Client: A phenylalanine sits on a loop at this site on the copper/zinc binding superoxide dismutase from Bacillaceae. How does the minibinder meet it?

Target: MKKMNMALLCASVSVALAGCGSQEDHKSKDATSMKDIKPMTVDIVDAKGKKAGSAHLKQVAEGVQVKLHAKGLIPGQHGVHFHEMGVCEAPKFESAGKHFNTTHKQHGFDNPKGPHVGDLQNISANENGDAKGDFIATMVTLAPGKSNSLVKKGGTSLVIHANADDYKTDPSGNSGDRMMCGVIKEK

Starting binder: LRMTVREEDGRPVIRVSRTARSALTIDQRGQTFFIDQQRGDDLRIYVFADPDQFARTFARLLRELAAE

Folding the sequences together gives this model.
Amino acid sequence: MKKMNMALLCASVSVALAGCGSQEDHKSKDATSMKDIKPMTVDIVDAKGKKAGSAHLKQVAEGVQVKLHAKGLIPGQHGVHFHEMGVCEAPKFESAGKHFNTTHKQHGFDNPKGPHVGDLQNISANENGDAKGDFIATMVTLAPGKSNSLVKKGGTSLVIHANADDYKTDPSGNSGDRMMCGVIKEK
Amino acid sequence: LRMTVREEDGRPVIRVSRTARSALTIDQRGQTFFIDQQRGDDLRIYVFADPDQFARTFARLLRELAAE
Repeated sequence: MKKMNMALLCASVSVALAGCGSQEDHKSKDATSMKDIKPMTVDIVDAKGKKAGSAHLKQVAEGVQVKLHAKGLIPGQHGVHFHEMGVCEAPKFESAGKHFNTTHKQHGFDNPKGPHVGDLQNISANENGDAKGDFIATMVTLAPGKSNSLVKKGGTSLVIHANADDYKTDPSGNSGDRMMCGVIKEK
Repeated sequence: LRMTVREEDGRPVIRVSRTARSALTIDQRGQTFFIDQQRGDDLRIYVFADPDQFARTFARLLRELAAE
């Protein structure tokens, strides 16, 4: 697949701005199947099995919106990924399995052989240990029966790691231990 | 709308803004595309592996930004 040139993108932006005043907005596409997909609240637990946060997942036209809140993190950047198993067994969360990777790629946005479909950007914990994120993950879906579905048989999980994801290093971006985990299953 | 370009780790990062607090920032890392959508204090990050999906979504968000 041919990569998009950023310079070409700048030219496209200029043309789009020139045309905006004459173009009427159409009603956004009504994706009836998306309206049938209910939002989910995912409880996130820490290594002691105690609730440490939540994620709200909503199907949107581009993929899955993830609104994440976590408390009790060491200040700094933390890797966040979807994992292949819907099991969050404390304290190490090894039961969550590997990163969700249905396209058989390597880890990392900066890896030419990546990313995993489950890769997300780091979240930042402030000095009080509180972190938030708002992502549109376009490589996954909440629609059942799709290979990239977060609600596939057995579910998936959302895992917050001890360290920053370096976005390059297979298999996990050197993000370290799994500190928090939330099960993603229908109901 | 105002467009600025900065360099980050040898990569161009493009910001298109209506105000200091209402903007779209686009970036490419490897084969992955990002749109950071700022609306006041809210920041939403889109992550794409498909350049066509990225382009369609960016065009839509840009029209929305211009119409604010």

Consultant: That is target F109, contacted by binder T32, F34 and V47. Nearby, the binder's fifth strand pairs with the backbone of target D134 and I136. All structures and outcomes here are computed rather than measured, and real binding may differ.

Client: Does the binder bind better with A49G?

Consultant: Yes, it is predicted to. Alanine in this binder loop rests against target M139, whereas glycine only grazes M139 and T138. Extra backbone freedom may help the adjoining strand settle. This variant becomes the parent, the best design so far.

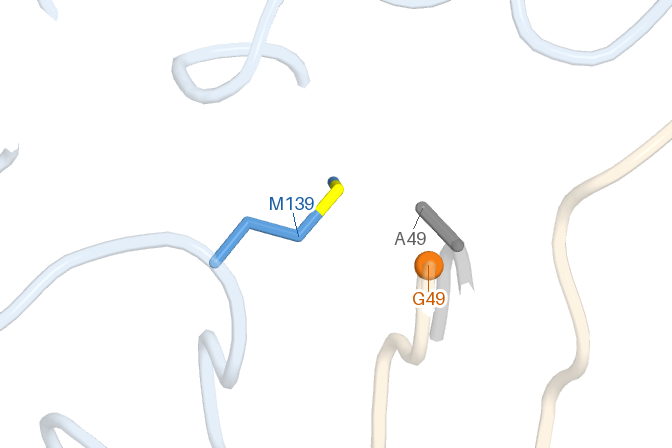
A49G near target M139, with the old side chain gray, the new orange and target residues blue. The close-ups each come from a single predicted structure, whose polar contacts are dashed; the description keeps to bonds found in a majority of the models.

Client: Does D36L enhance binding?

Consultant: Yes, modelled binding improves, and the parent takes on L36. Neither aspartate nor leucine at this fourth-strand position touches the target consistently, so the contacts leave the gain unexplained.

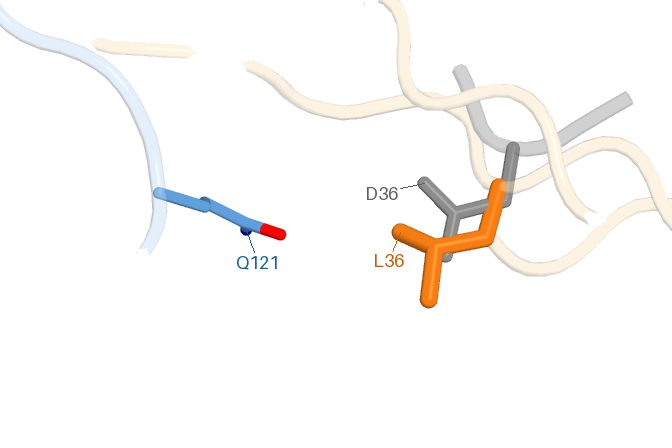
D36L with target Q121.

Client: Is G30E an improvement or a regression?

Consultant: A large predicted regression. The binder's loop glycine brushes target F109, and with glutamate the binder cannot be placed reliably. The turn may need glycine's small size or flexibility.

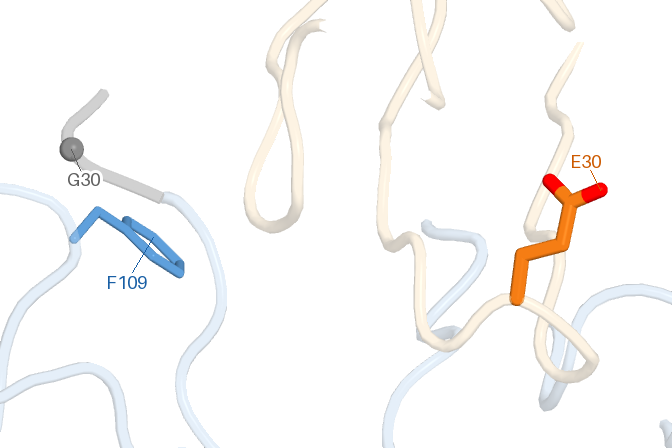
G30E laid onto the parent's pose, with target F109.

Client: Is binding better with A59I?

Consultant: No, it is expected to be about the same. Neither side chain at this binder helix position keeps a target contact, so the added bulk seems to go unused.

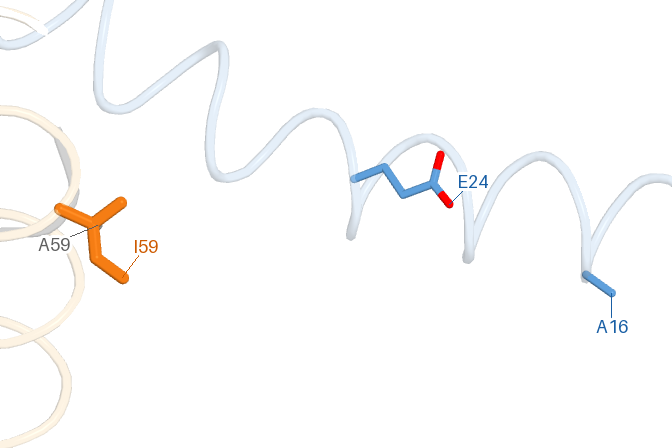
A59I with target A16 and E24.

Client: Does V47T strengthen binding?

Consultant: No, computed binding is essentially unaltered. Threonine has valine's branched shape and preserves the fifth strand's packing against target F109 and its backbone hydrogen bonds with I136 and T138. The parent keeps valine.

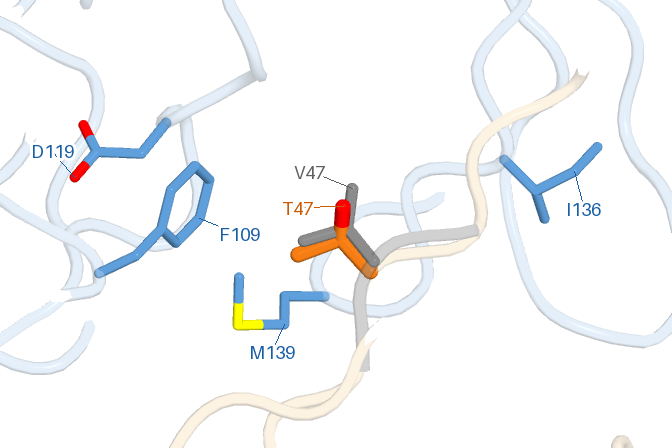
V47T with target F109, D119, I136 and M139.

Client: Is G49A a step forward or back?

Consultant: A step back in predicted binding. Restoring alanine recovers the packing against target M139, and binder M3 regains target V13, but binder Q53 stops packing against target T138. The methyl group may disturb that fit, so glycine stays.

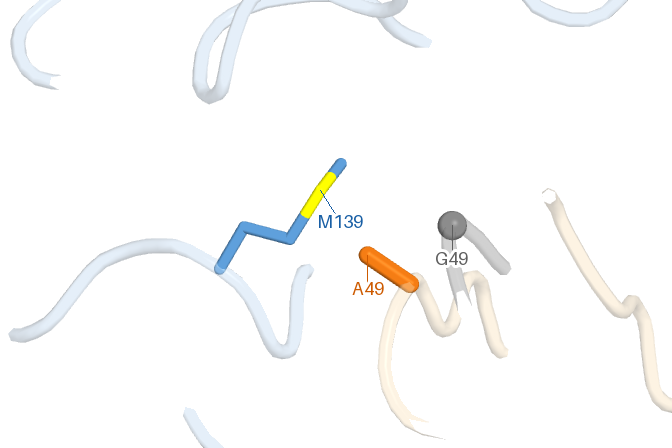
G49A beside target M139.

Client: Does the binder do better with R29K?

Consultant: No, it is predicted to bind far worse. Arginine on the third strand lies against target F109, D110 and Y167 and forms a salt bridge with D110. Lysine keeps the charge but loses the bridge and Y167, suggesting that arginine's reach and flat guanidinium group matter.

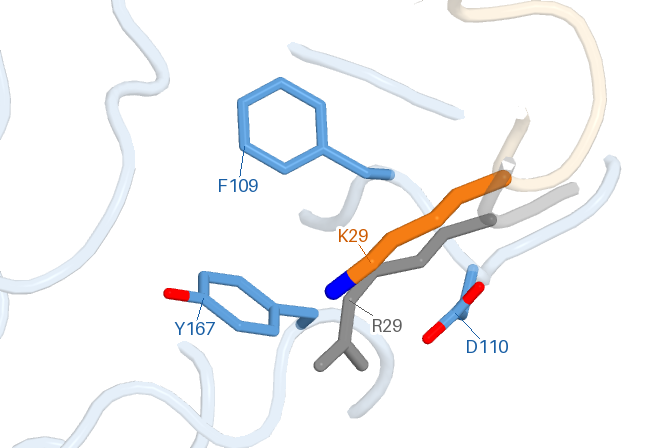
R29K with target F109, D110 and Y167.

Client: Does F48D enhance binding?

Consultant: No, it sharply reduces expected binding. The fifth-strand phenylalanine covers target T138, while the aspartate variant has no dependable placement. Trading a broad nonpolar ring for a short, charged group probably sacrifices that packing.

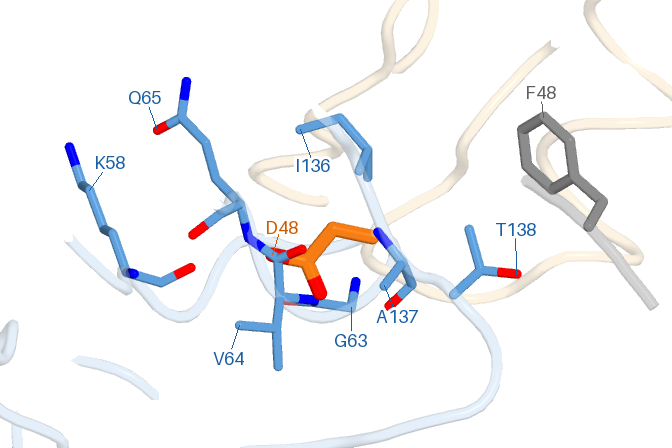
F48D overlaid on the parent's pose, with target Q65, I136, A137 and T138.

Client: Is Y46E a gain or a loss?

Consultant: A large loss in modelled binding. Tyrosine, on the same strand, leans against target E62 and I136. The variant's position is uncertain, but glutamate would remove the aromatic surface and might repel E62.

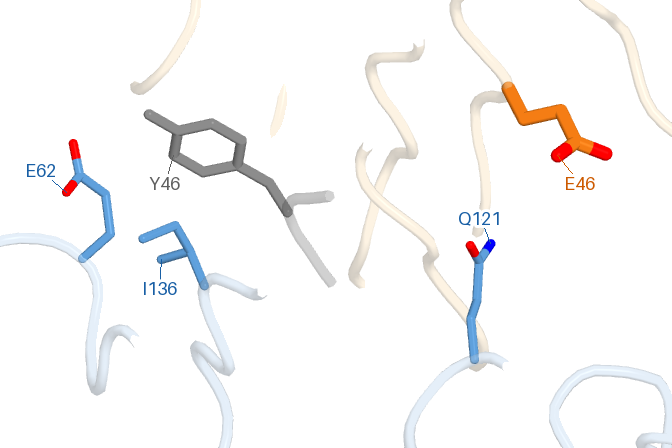
Y46E laid onto the parent's pose, with target E62, Q121 and I136.

Client: Is the target bound better with R63E?

Consultant: No, the prediction is about the same. Arginine on the binder helix skims target G21, and glutamate skims C20, G21 and Q23. Such faint contacts appear indifferent to charge reversal.

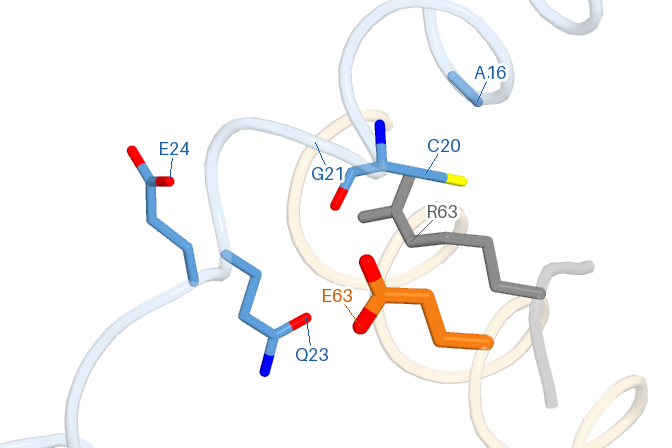
R63E with target C20, G21 and Q23.

Client: Does A59R improve binding?

Consultant: No, predicted binding hardly changes. Arginine reaches from the helix to hydrogen-bond with target Q23, where alanine has no lasting contact. The bond may only repay the cost of restraining a flexible side chain.

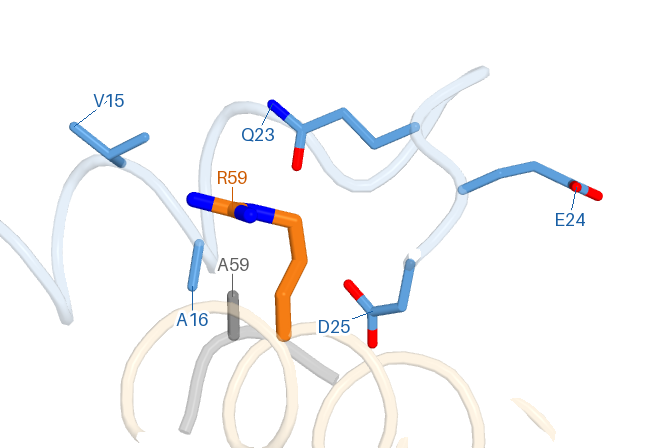
A59R with target A16, Q23 and E24.

Client: Is R44H an improvement or a regression?

Consultant: A severe computed regression. This fifth-strand arginine packs against target D134 and I136 and forms a salt bridge with D134, despite the positive target K67 nearby. Histidine yields no trustworthy arrangement; being shorter and mostly neutral, it probably cannot maintain the bridge.

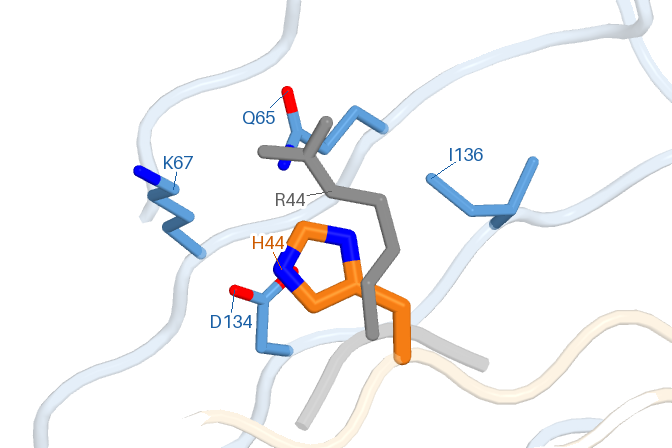
R44H overlaid on the parent's pose, with target K67, D134 and I136.

Client: Does Q53N make a better binder?

Consultant: No, a worse one in the prediction. Both amides hydrogen-bond from the binder helix to the backbone of target E62, but only glutamine also packs against target T138. Asparagine, one carbon shorter, seems unable to do both.

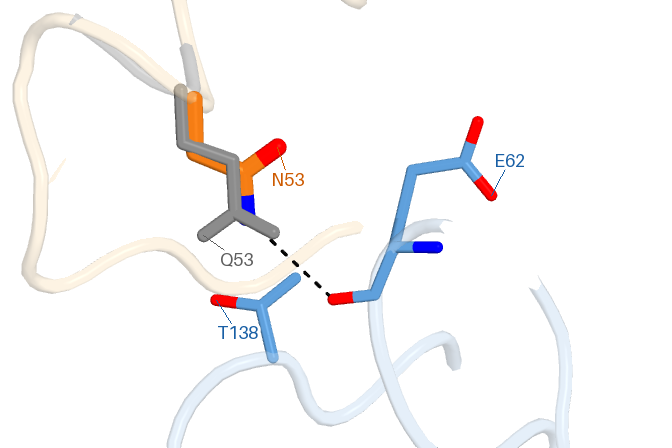
Q53N with target E62 and T138.

Client: Does R63Q enhance binding?

Consultant: No, expected binding stays level. Arginine's glancing touch on target G21 disappears and glutamine finds no stable replacement, apparently at little cost.

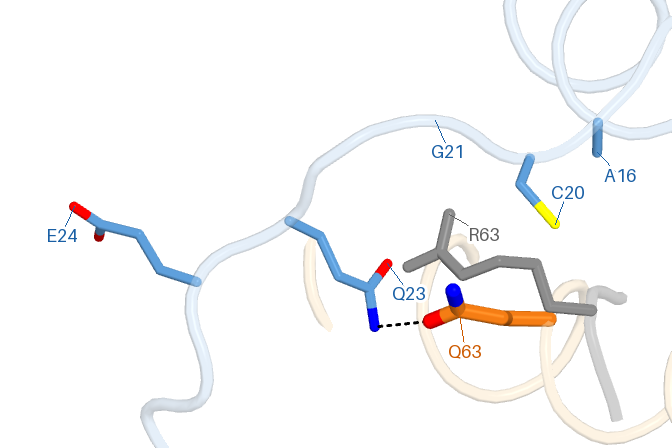
R63Q with target C20, G21 and Q23.

Client: Does R63H come out ahead of the parent or behind it?

Consultant: Neither; it is modelled on par. Histidine also gives up the light contact with target G21. With such different side chains tolerated, this helix position probably contributes little. Arginine stays.

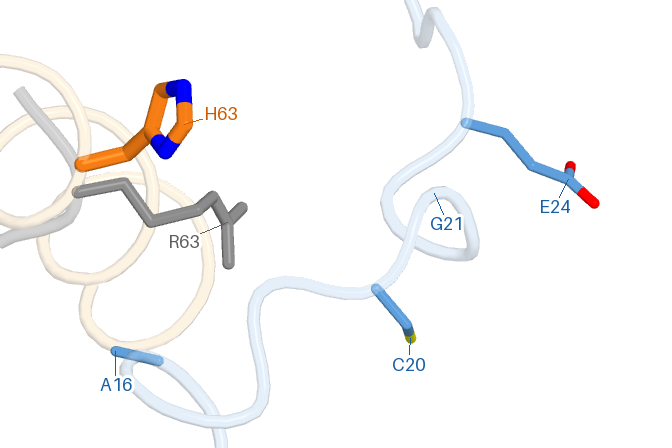
R63H with target A16, C20 and G21.

Client: Is binding better with F34V?

Consultant: No, it is predicted to be far worse. The fourth-strand ring packs against target F109 and Q121, whereas valine scarcely reaches Q121. The binder shifts: its T32 gains contacts with target P115 and the F109 backbone, but its R29 leaves F109 and its V47 loses backbone pairing with target I136 and T138. The ring likely helps hold the whole interface in position.

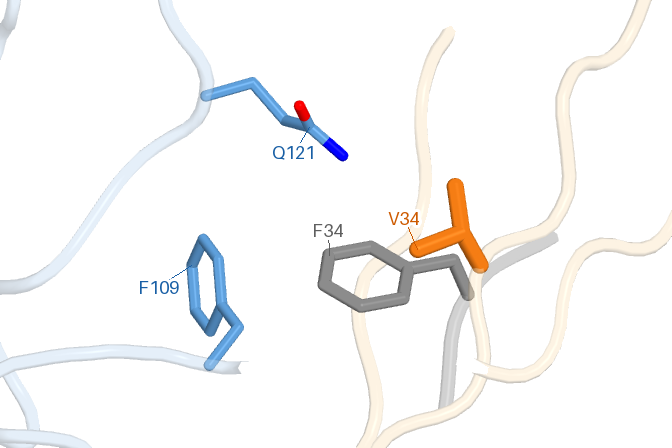
F34V with target F109 and Q121.

Client: Does G30M strengthen binding?

Consultant: No, computed binding falls steeply. Glycine lies lightly against target F109, and methionine leaves the complex without a reliable arrangement. Since a nonpolar residue fares as poorly as glutamate, crowding or loop geometry is a likelier cause than charge.

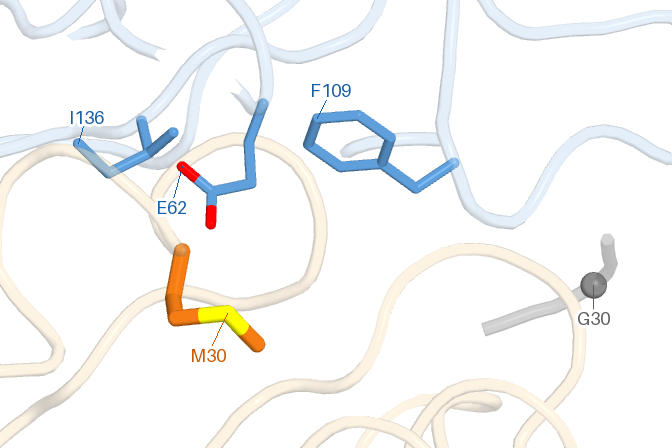
G30M laid onto the parent's pose, with target E62, F109 and I136.

Client: Is V47I an improvement or a regression?

Consultant: A large predicted improvement, and the mutation is kept. Isoleucine retains valine's contact with target F109 and the backbone bonds with I136 and T138, and also reaches target L120. Its extra carbon plausibly fills nonpolar space that valine and threonine leave open.

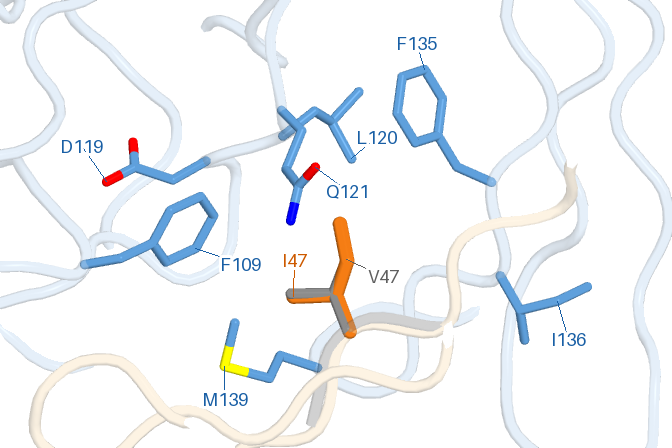
V47I with target F109, L120 and I136.

Client: Which design is best overall?

Consultant: The one combining D36L, V47I and A49G, which has a confidently modelled interface and is predicted to bind far better than the start.

Its sequence: LRMTVREEDGRPVIRVSRTARSALTIDQRGQTFFILQQRGDDLRIYIFGDPDQFARTFARLLRELAAE

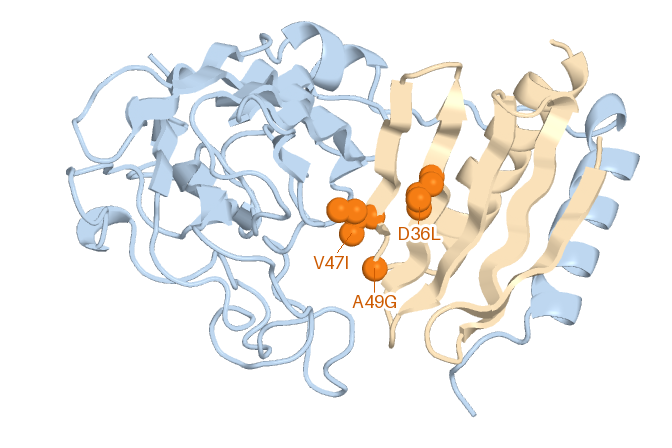
The final complex, with the target pale blue, the binder pale orange and side chains that differ from the start as orange spheres.

Client: What does this target want from a binder?

Consultant: The predictions favor a strand that pairs with the backbone of target D134, I136 and T138, here through binder I45 and I47. Isoleucine suits position 47, touching both target F109 and L120. Around it, they favor aromatic rings: binder F34 against target F109 and Q121, binder Y46 against target E62 and I136, and binder F48 against target T138.

They also favor arginines at binder positions 29 and 44, bridging to target D110 and D134 respectively, and a glutamine at 53 long enough to span target E62 and T138. Binder R60 forms a salt bridge with target E62, though no variant tests it. Glycine is preferred at binder loop positions 30 and 49, and leucine over aspartate at 36, for reasons that remain unclear.

They argue against shortening R29, R44 or Q53, replacing the rings with small or acidic side chains, or adding side chains at those glycines. The mutations tried at binder helix positions 59 and 63 make little difference to predicted binding.